Engineer: The target is a DNA-binding MarR family transcriptional regulator from Streptomyces netropsis.

Target sequence: MTTTATTAPANPDNTAVATQPIGYWSTATSKTVLQYIQSAMARLDITQPHWWVINHVNDSDEGLTRDELRVRLGVFVDNGQEMVGRAADGLLARGWLTADATGRLRLTDTGQEARGLIKERVDGLRAEIHEGIPDEEYVIALSVLQRMIRNVEAKAAQA

Starting nanobody, numbered sequentially: DVQLVESGGGSVQAGGSLRLSCAASGKSISLLVLGWFRQAPGKEREGVAAGMAVLGKTYYADSVKGRFTVSLDNAENTVYLQMNSLKPEDTALYYCAAIDLESSWLAGLSMLEYWGQGTQVTVSS

Predicted starting complex, target first:
């Protein structure tokens, strides 16, 4: 029985990475990933607010009013009330949404078909961005960021 | 899998205050957008307020601006709705709901939607 005691040297790259600033990499990741997503969605002639409106309406059995959409989605975008309303109006104009007499929005058959095509491309974007990254590593990365936020918030609350 | 439990409902006189709580489990509220919805008998459900802990952003329906405030407590994993200057028309079943930021920002995912069971608020004249 042969015991192999060969170990990789201590990883000096991990040590160097640990000294790097979180703020730079968080900002760079956000800018790079969001720009990639936004460019891909622009080729589909939609924006993120359009996509979020489509999905929230699709997931609602009874449809959603514009006020319900604004409350759910407005915090995601600058000038959120205007952007969400504009997205809903654009989808109505395209015939992807319809409104009943009470103002509840639902997907049309055309909207459901469009959603399916967009979902296929958007699922591909996620796969591209996550390529070579196990789910466990992704969860760890998000957990670390979340814990840093909580540490800072707890410190600020004690001031 | 996110679970939401509302509490803090009750009866108050007009002009009074109540504080609703929404305790989340299964995921940190830092990864959620949490919203408050309400439905009065015989009326359509309406959005009331929303908050995102990470960016400190809030949104309020016009009918409650200046009277209601959303706040978040990461240590308790809980979202609050402070309701001041209550009016009889605020009487409704109030629901907490959450949207998962992890799913929604990737553009390729349906937003997951989690709902609590609701807590009753009754405002008498």
């Amino acid at each position: 029985m042969t015991t192999t005691a060969t170990t990789a040297p201590a990883n000096p790259d991990n040590t160097a990475v640990a000294t790097q600033p979180i703020g730079y990499w968080s900002t760079a990741t956000s800018k790079t990933v969001l720009q990639y997503i936004q460019s891909a969605m622009a080729r589909l002639d939609i924006t993120q607010p359009h996509w979020w409106v489509i999905n929230h309406v699709n997931d609602s059995d009874e449809g959603l009013t514009r006020d319900e959409l604004r409350v759910r989605l407005g915090v995601f975008v600058d000038n959120g009330q205007e952007m969400v309303g504009r997205a809903a109006d654009g989808l109505l104009a395209r015939g992807w949404l319809t409104a009943d007499a009470t103002g509840r929005l639902r997907l049309t058959d055309t909207g459901q078909e469009a959603r399916g095509l967009i979902k296929e491309r958007v699922d591909g974007l996620r796969a591209e961005i996550h390529e070579g990254i196990p789910d466990e590593e992704y969860v760890i990365a998000l957990s670390v960021l979340q814990r840093m936020i909580r540490n800072v918030e707890a410190k600020a609350a004690q001031a | 899998d996110v679970q939401l439990v509302e509490s803090g409902g009750g009866s108050v006189q007009a002009g009074g205050s109540l504080r609703l709580s929404c305790a989340a489990s299964g995921k940190s509220i830092s990864l959620l957008v949490l919203g408050w919805f309400r439905q009065a008998p015989g009326k359509e459900r309406e959005g009331v307020a929303a908050g995102m802990a990470v960016l400190g952003k809030t949104y309020y329906a016009d009918s409650v601006k200046g009277r209601f405030t959303v706040s978040l407590d990461n240590a308790e994993n809980t979202v609050y709705l402070q309701m001041n200057s209550l009016k009889p028309e605020d009487t409704a079943l109030y629901y907490c709901a959450a949207i998962d930021l992890e799913s929604s920002w990737l553009a390729g995912l349906s937003m997951l939607e989690y709902w609590g069971q609701g807590t009753q608020v009754t405002v008498s004249s």

Analyst: Every structure and binding outcome here is predicted rather than measured.

Engineer: What do p.Ile99Tyr and p.Glu102Lys do in the nanobody's CDR3? The starting design has no reliable pose, so neither old residue has known contacts.

Analyst: Predicted affinity rises sharply, making this variant the reference. Tyr99 lies against target Arg72, while Lys102 finds no stable partner. An aromatic ring suits arginine's flat, charged group, though either substitution could be responsible.

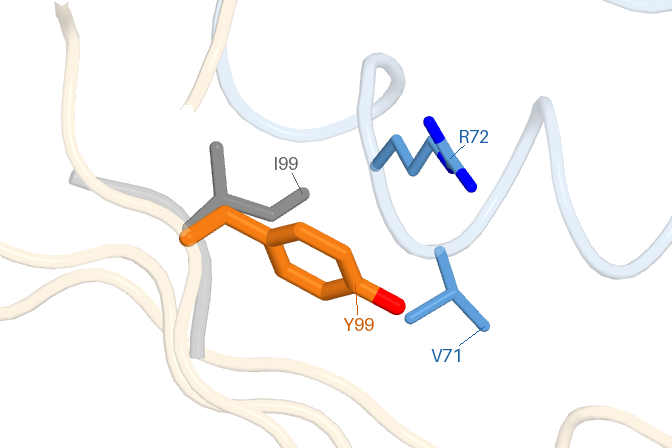
The p.Ile99Tyr site near target Val71 and Arg72, with the old side chain gray, the new one orange and target residues blue. Dashes in these pictures mark polar contacts in a single prediction; the text follows the consensus of the predictions, so the two can differ.

Engineer: Next come p.Lys57Tyr and p.Leu109Tyr. Lys57 touches target Val75 and pairs with Asp78; Leu109 contacts target Trp52, Leu73 and Phe76, with a backbone hydrogen bond to His56.

Analyst: The modelled interaction gets weaker. Tyr57 trades the salt bridge for a hydrogen bond to target Asp78's backbone, and Tyr109 retains only Trp52. Tyrosine may fit that hydrophobic patch less well.

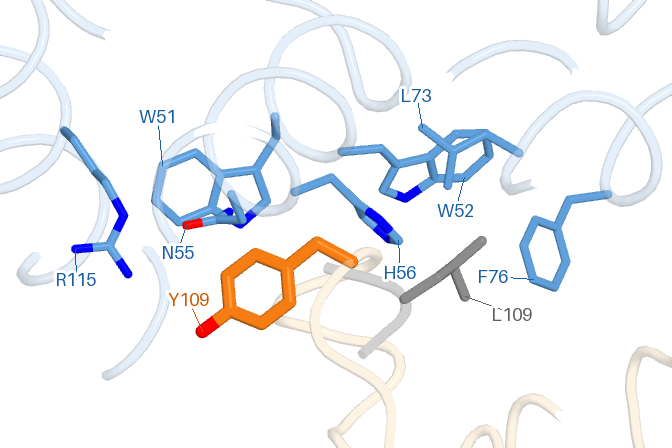
The p.Leu109Tyr site with target Trp52, His56, Leu73 and Phe76.

Engineer: What about p.Gly35Ser, p.Ser104Ala and p.Leu106Ile? Gly35 grazes target Val71, and Ser104 hydrogen-bonds to Arg126. Leu106 contacts target Ile37, Arg126 and Ile129, its backbone bonding to Trp51.

Analyst: Predicted affinity falls. Ser35 adds little, Ala104 loses its partner, and Ile106 shifts toward target Val122 and Leu125, giving up Ile129 and the Trp51 bond. Branching near the backbone may reseat the loop.

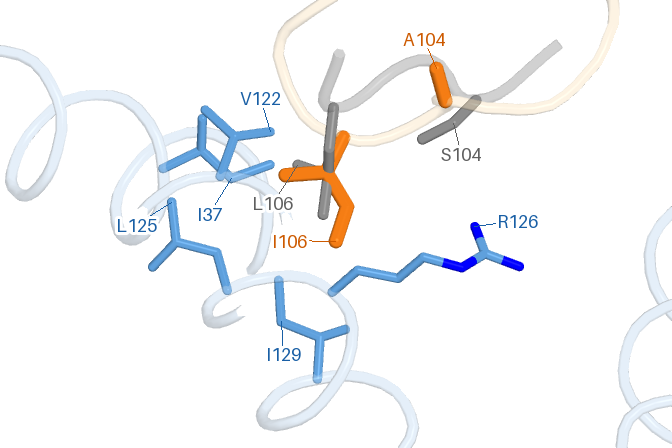
The p.Leu106Ile and p.Ser104Ala sites with target Ile37, Val122, Leu125, Arg126 and Ile129.

Engineer: And p.Ala50Met with p.Tyr99Gln? Ala50 rests on target Val71, and Tyr99 on Arg72.

Analyst: There is a large decrease in predicted affinity. Met50 keeps its partner, but Gln99 only brushes target His56 and Arg72, and binder Arg45 loses its salt bridge to target Glu68. Removing the ring is a plausible cause.

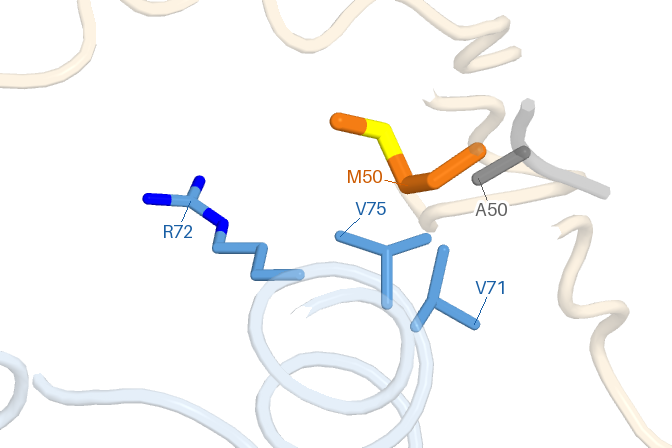
The p.Ala50Met site with target Val71, Arg72 and Val75.

Engineer: Suppose p.Tyr99Glu accompanies p.Leu106Ile, altering the residues on target Arg72 and the Ile37 patch.

Analyst: The modelled interaction gets much weaker, leaving no dependable pose. Glutamate could in principle pair with arginine, but apparently cannot replace the ring here. Ile106 may share the blame.

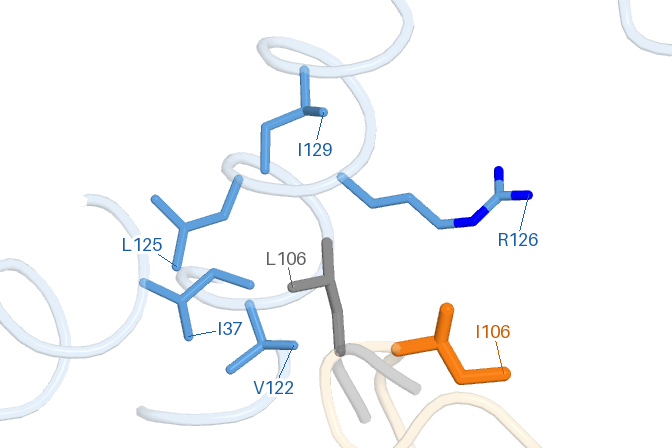
The p.Leu106Ile site with target Ile37, Arg126 and Ile129.

Engineer: How about p.Tyr59Thr and p.Ala107Val? Tyr59, in CDR2, hydrogen-bonds to target Asp67 and contacts Arg70, Val71 and Gln81. Ala107's backbone bonds to target Trp51 and Asn55.

Analyst: Predicted affinity hardly moves, so the reference stays. Thr59 bonds to target Val71's backbone, while Val107 meets target Ile37, Met41, Gln48 and Trp51. These gains may offset the lost hydrogen bonds.

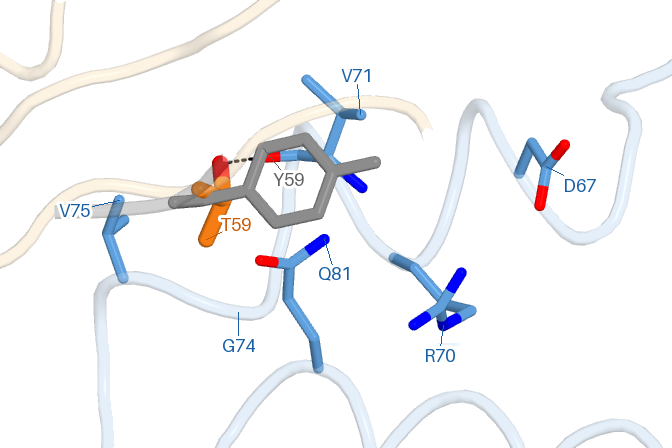
The p.Tyr59Thr site with target Asp67, Arg70, Val71 and Gln81.

Engineer: Consider p.Ala50Ile and p.Trp105Asn. Ala50 touches target Val71; Trp105 covers target Val33 and Ile37 and hydrogen-bonds to Tyr138.

Analyst: Predicted affinity decreases. Ile50 adds target Arg72 and Val75, but Asn105 merely skims Trp51 and Val122. A small polar side chain probably cannot replace tryptophan's broad surface.

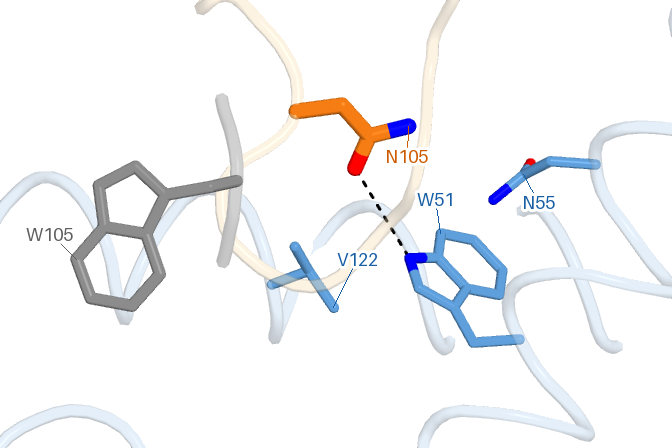
The p.Trp105Asn site with target Trp51, Asn55 and Val122.

Engineer: What of p.Tyr59Lys and p.Glu113Arg? Tyr59 lies beside target Arg70, and Glu113 forms a salt bridge with target Arg72.

Analyst: Predicted affinity falls steeply, and no trustworthy pose remains. Both substitutions put positive charge near target arginines, so repulsion is a likely explanation.

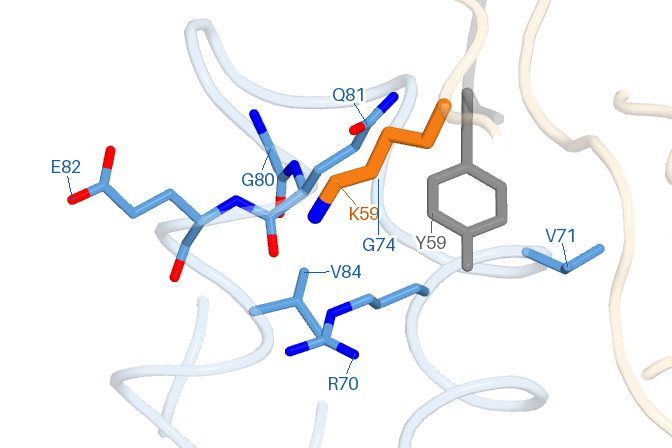
The p.Tyr59Lys site, overlaid on the reference pose, with target Arg70, Val71 and Gln81.

Engineer: Then take p.Tyr59Ala and p.Leu106Arg, replacing the tyrosine on target Asp67, Arg70, Val71 and Gln81 and the leucine on the Ile37 patch.

Analyst: The modelled interaction is about as strong, and the reference stands. Ala59 keeps target Val71 and Gln81, while Arg106 just grazes Trp52. A new salt bridge from binder Asp62 to target Arg70 may compensate, but the contacts don't fully explain this tolerance.

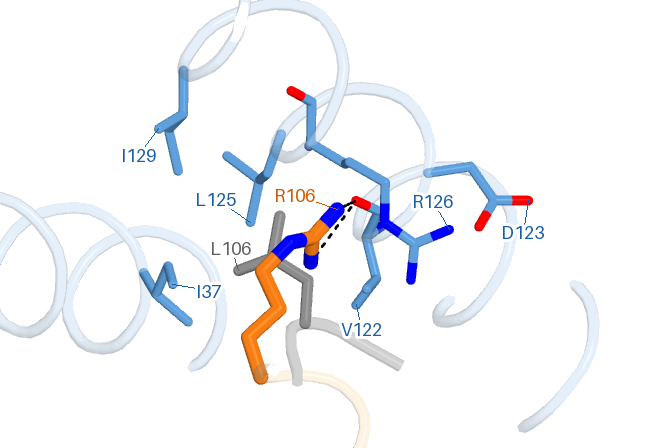
The p.Leu106Arg site with target Ile37, Arg126 and Ile129.

Engineer: What happens with p.Ser104Gly and p.Ala107Gly? Ser104 bonds to target Arg126, and Ala107's backbone to Trp51 and Asn55.

Analyst: The modelled interaction gets stronger, and this becomes the reference. Neither glycine makes much contact, but binder Trp105 moves onto target Arg126 and Ile129, and binder Leu55 reaches target Phe76. Added flexibility may let CDR3 settle better.

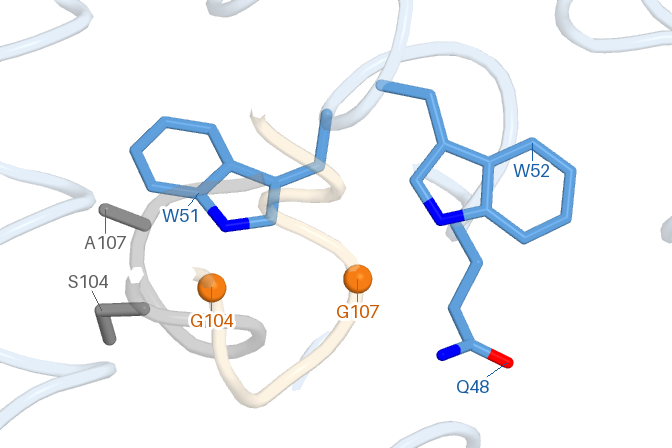
The p.Ala107Gly and p.Ser104Gly sites with target Gln48, Trp51 and Trp52.

Engineer: How do p.Val54Tyr and p.Tyr59Arg fare? Val54 lightly touches target Ile149; Tyr59 rests on Arg70, Val71 and Gln81.

Analyst: Predicted affinity decreases greatly. Tyr54 settles on target Ile149 and Arg59 pairs with target Asp78, but the pose shifts, and binder Ser30 and Val33 lose their contacts with target Glu153 and Val75. The new salt bridge seemingly cannot repay that displacement.

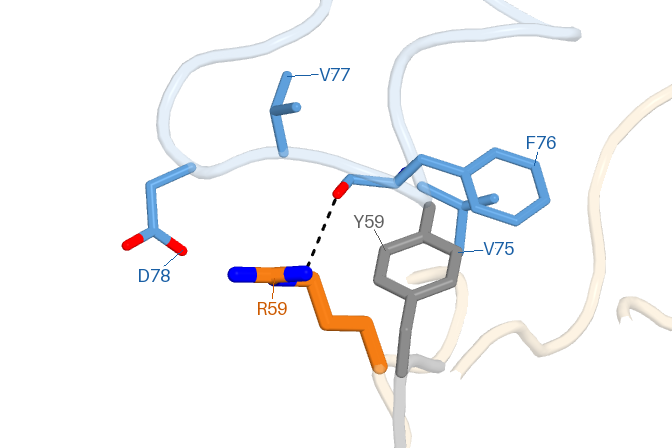
The p.Tyr59Arg site with target Val75, Phe76, Val77 and Asp78.

Engineer: And p.Met52Leu with p.Lys57Arg? Met52 contacts target Val75 and Phe76; Lys57 touches Val75 and pairs with Asp78.

Analyst: Predicted affinity is essentially unchanged, so neither is kept. Leu52 holds the same partners, and Arg57 preserves the salt bridge while adding hydrogen bonds to the target backbone. Conserving hydrophobicity and charge appears sufficient.

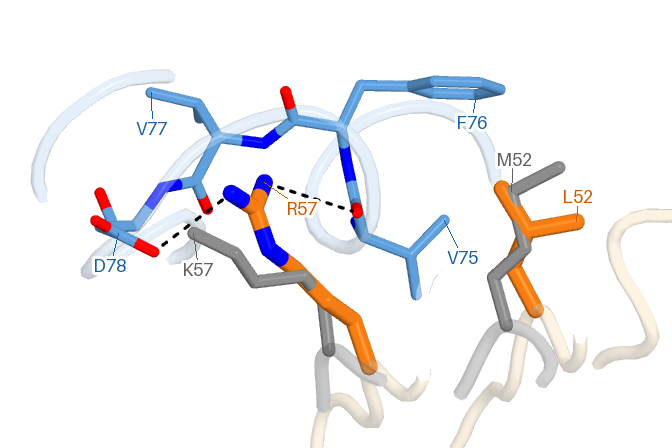
The p.Lys57Arg and p.Met52Leu sites with target Val75, Phe76, Val77 and Asp78.

Engineer: Now p.Leu106Phe and p.Met111Ile. In this reference Leu106 contacts target Ile37, Val122, Leu125 and Arg126, its backbone bonding to Trp51. Met111 touches target His56 and Phe76.

Analyst: The modelled interaction gets far weaker. Phe106 occupies much the same patch without the Trp51 bond. Ile111 and binder Leu55 both lose target Phe76, and binder Leu109 loses its bond to target His56. Shorter, branched isoleucine may disturb this cluster.

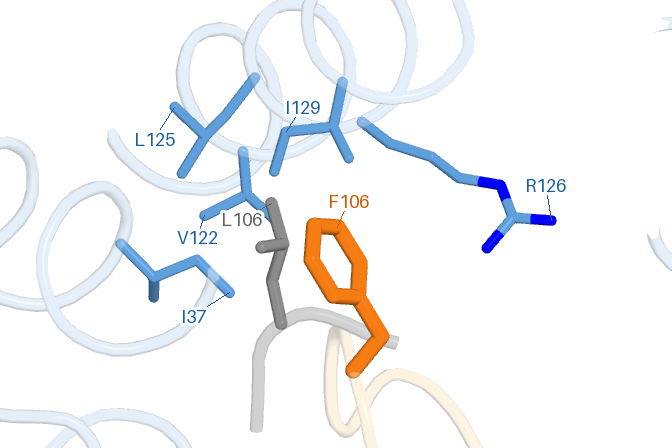
The p.Leu106Phe site with target Ile37, Leu125, Arg126 and Ile129.

Engineer: What about p.Ala50Trp, p.Tyr59Gln and p.Gly107Trp? Ala50 and Tyr59 share target Val71, while Gly107 skims Gln48, Trp51 and Trp52.

Analyst: Predicted affinity falls a long way. Trp107 makes extensive contact around target Ile37, Met41 and Trp51, yet Trp50 and Gln59 both leave Val71. The added bulk probably pushes the nanobody out of register.

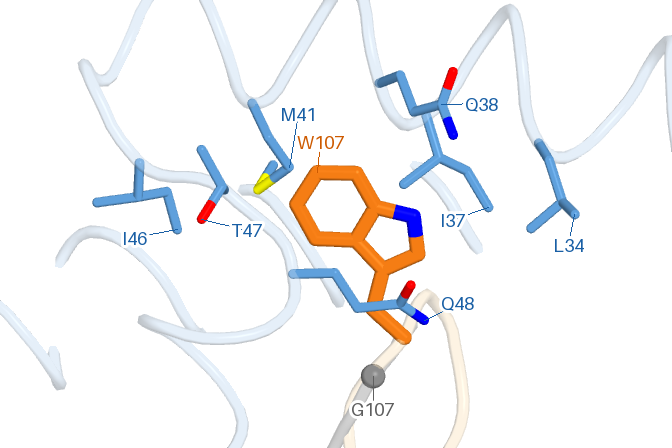
The p.Gly107Trp site with target Ile37, Gln38, Met41, Thr47 and Gln48.

Engineer: Take p.Tyr99Gln with p.Gly108Ser. Tyr99 lies on target Arg72, and Gly108 brushes Trp51, Trp52 and Asn55.

Analyst: Again predicted affinity decreases sharply. Both new residues make only glancing contacts, and the salt bridge from binder Arg45 to target Glu68 disappears. Every variant replacing Tyr99 fares much worse, suggesting the ring matters, although it never changes alone.

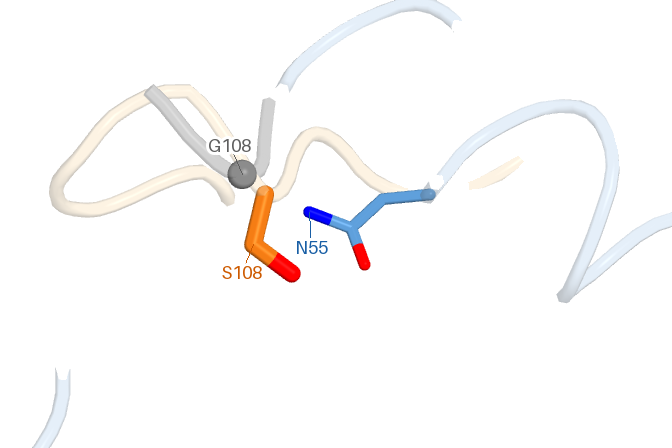
The p.Gly108Ser site with target Asn55.

Engineer: And p.Ser30Phe, p.Leu106Phe and p.Ser110Val? Ser30, in CDR1, hydrogen-bonds to target Glu153. Leu106 sits on the target's Ile37 patch, and Ser110 grazes His56 and Asp59.

Analyst: Predicted affinity increases, giving a new reference. Phe30 covers target Ile149 and Glu153; Phe106 contacts target Val33, Ile37, Arg126 and Ile129; Val110 meets target Asn55 and Asp59. Binder Lys102 also pairs with target Asp59. Broader packing probably helps, though no single substitution can be credited. Since Phe106 appears here too, its earlier setback may owe more to p.Met111Ile.

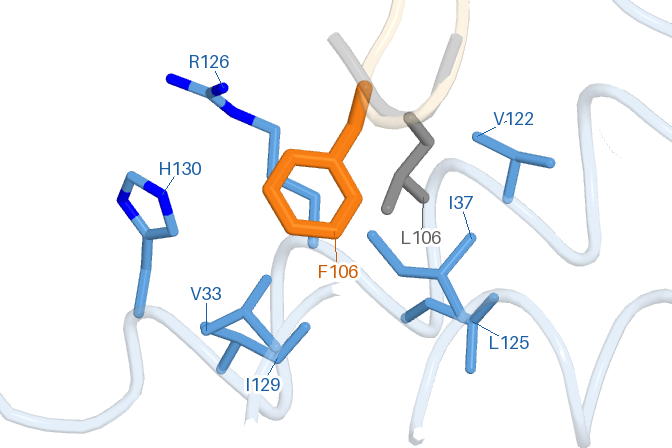
The p.Leu106Phe site with target Val33, Ile37, Arg126 and Ile129.

Engineer: Which design is best overall?

Analyst: This latest reference, with predicted affinity far above the start and a confidently modelled interface. It carries p.Ser30Phe, p.Ile99Tyr, p.Glu102Lys, p.Ser104Gly, p.Leu106Phe, p.Ala107Gly and p.Ser110Val.

Its sequence: DVQLVESGGGSVQAGGSLRLSCAASGKSIFLLVLGWFRQAPGKEREGVAAGMAVLGKTYYADSVKGRFTVSLDNAENTVYLQMNSLKPEDTALYYCAAYDLKSGWFGGLVMLEYWGQGTQVTVSS

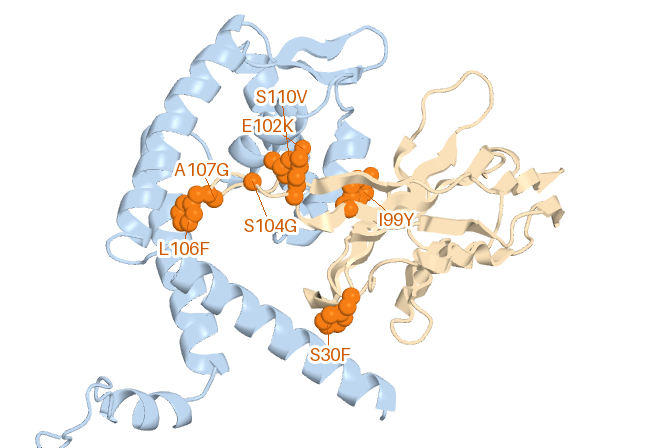
The whole final complex, target pale blue and binder pale orange, with side chains that differ from the start as orange spheres.

Engineer: What does this target want from a binder?

Analyst: The predictions favor aromatic Tyr99 and acidic Glu113 against target Arg72, and hydrophobic side chains at binder positions 52, 109 and 111 around target Phe76. Positive residues at binder positions 57 and 102 suit target Asp78 and Asp59. The best model also places binder Phe30 on target Ile149 and Phe106 near target Ile37, with Val110 on target Asn55 and glycines flanking the Trp105 and Phe106 pair.

The predictions disfavor variants that replace Tyr99, enlarge Ala50, shrink Trp105, or put positive charge at binder positions 59 or 113, tryptophan at 107 or isoleucine at 111. Because substitutions always come in combination, these preferences remain inferences. Extra contacts seem to pay only when the rest of the interface stays seated.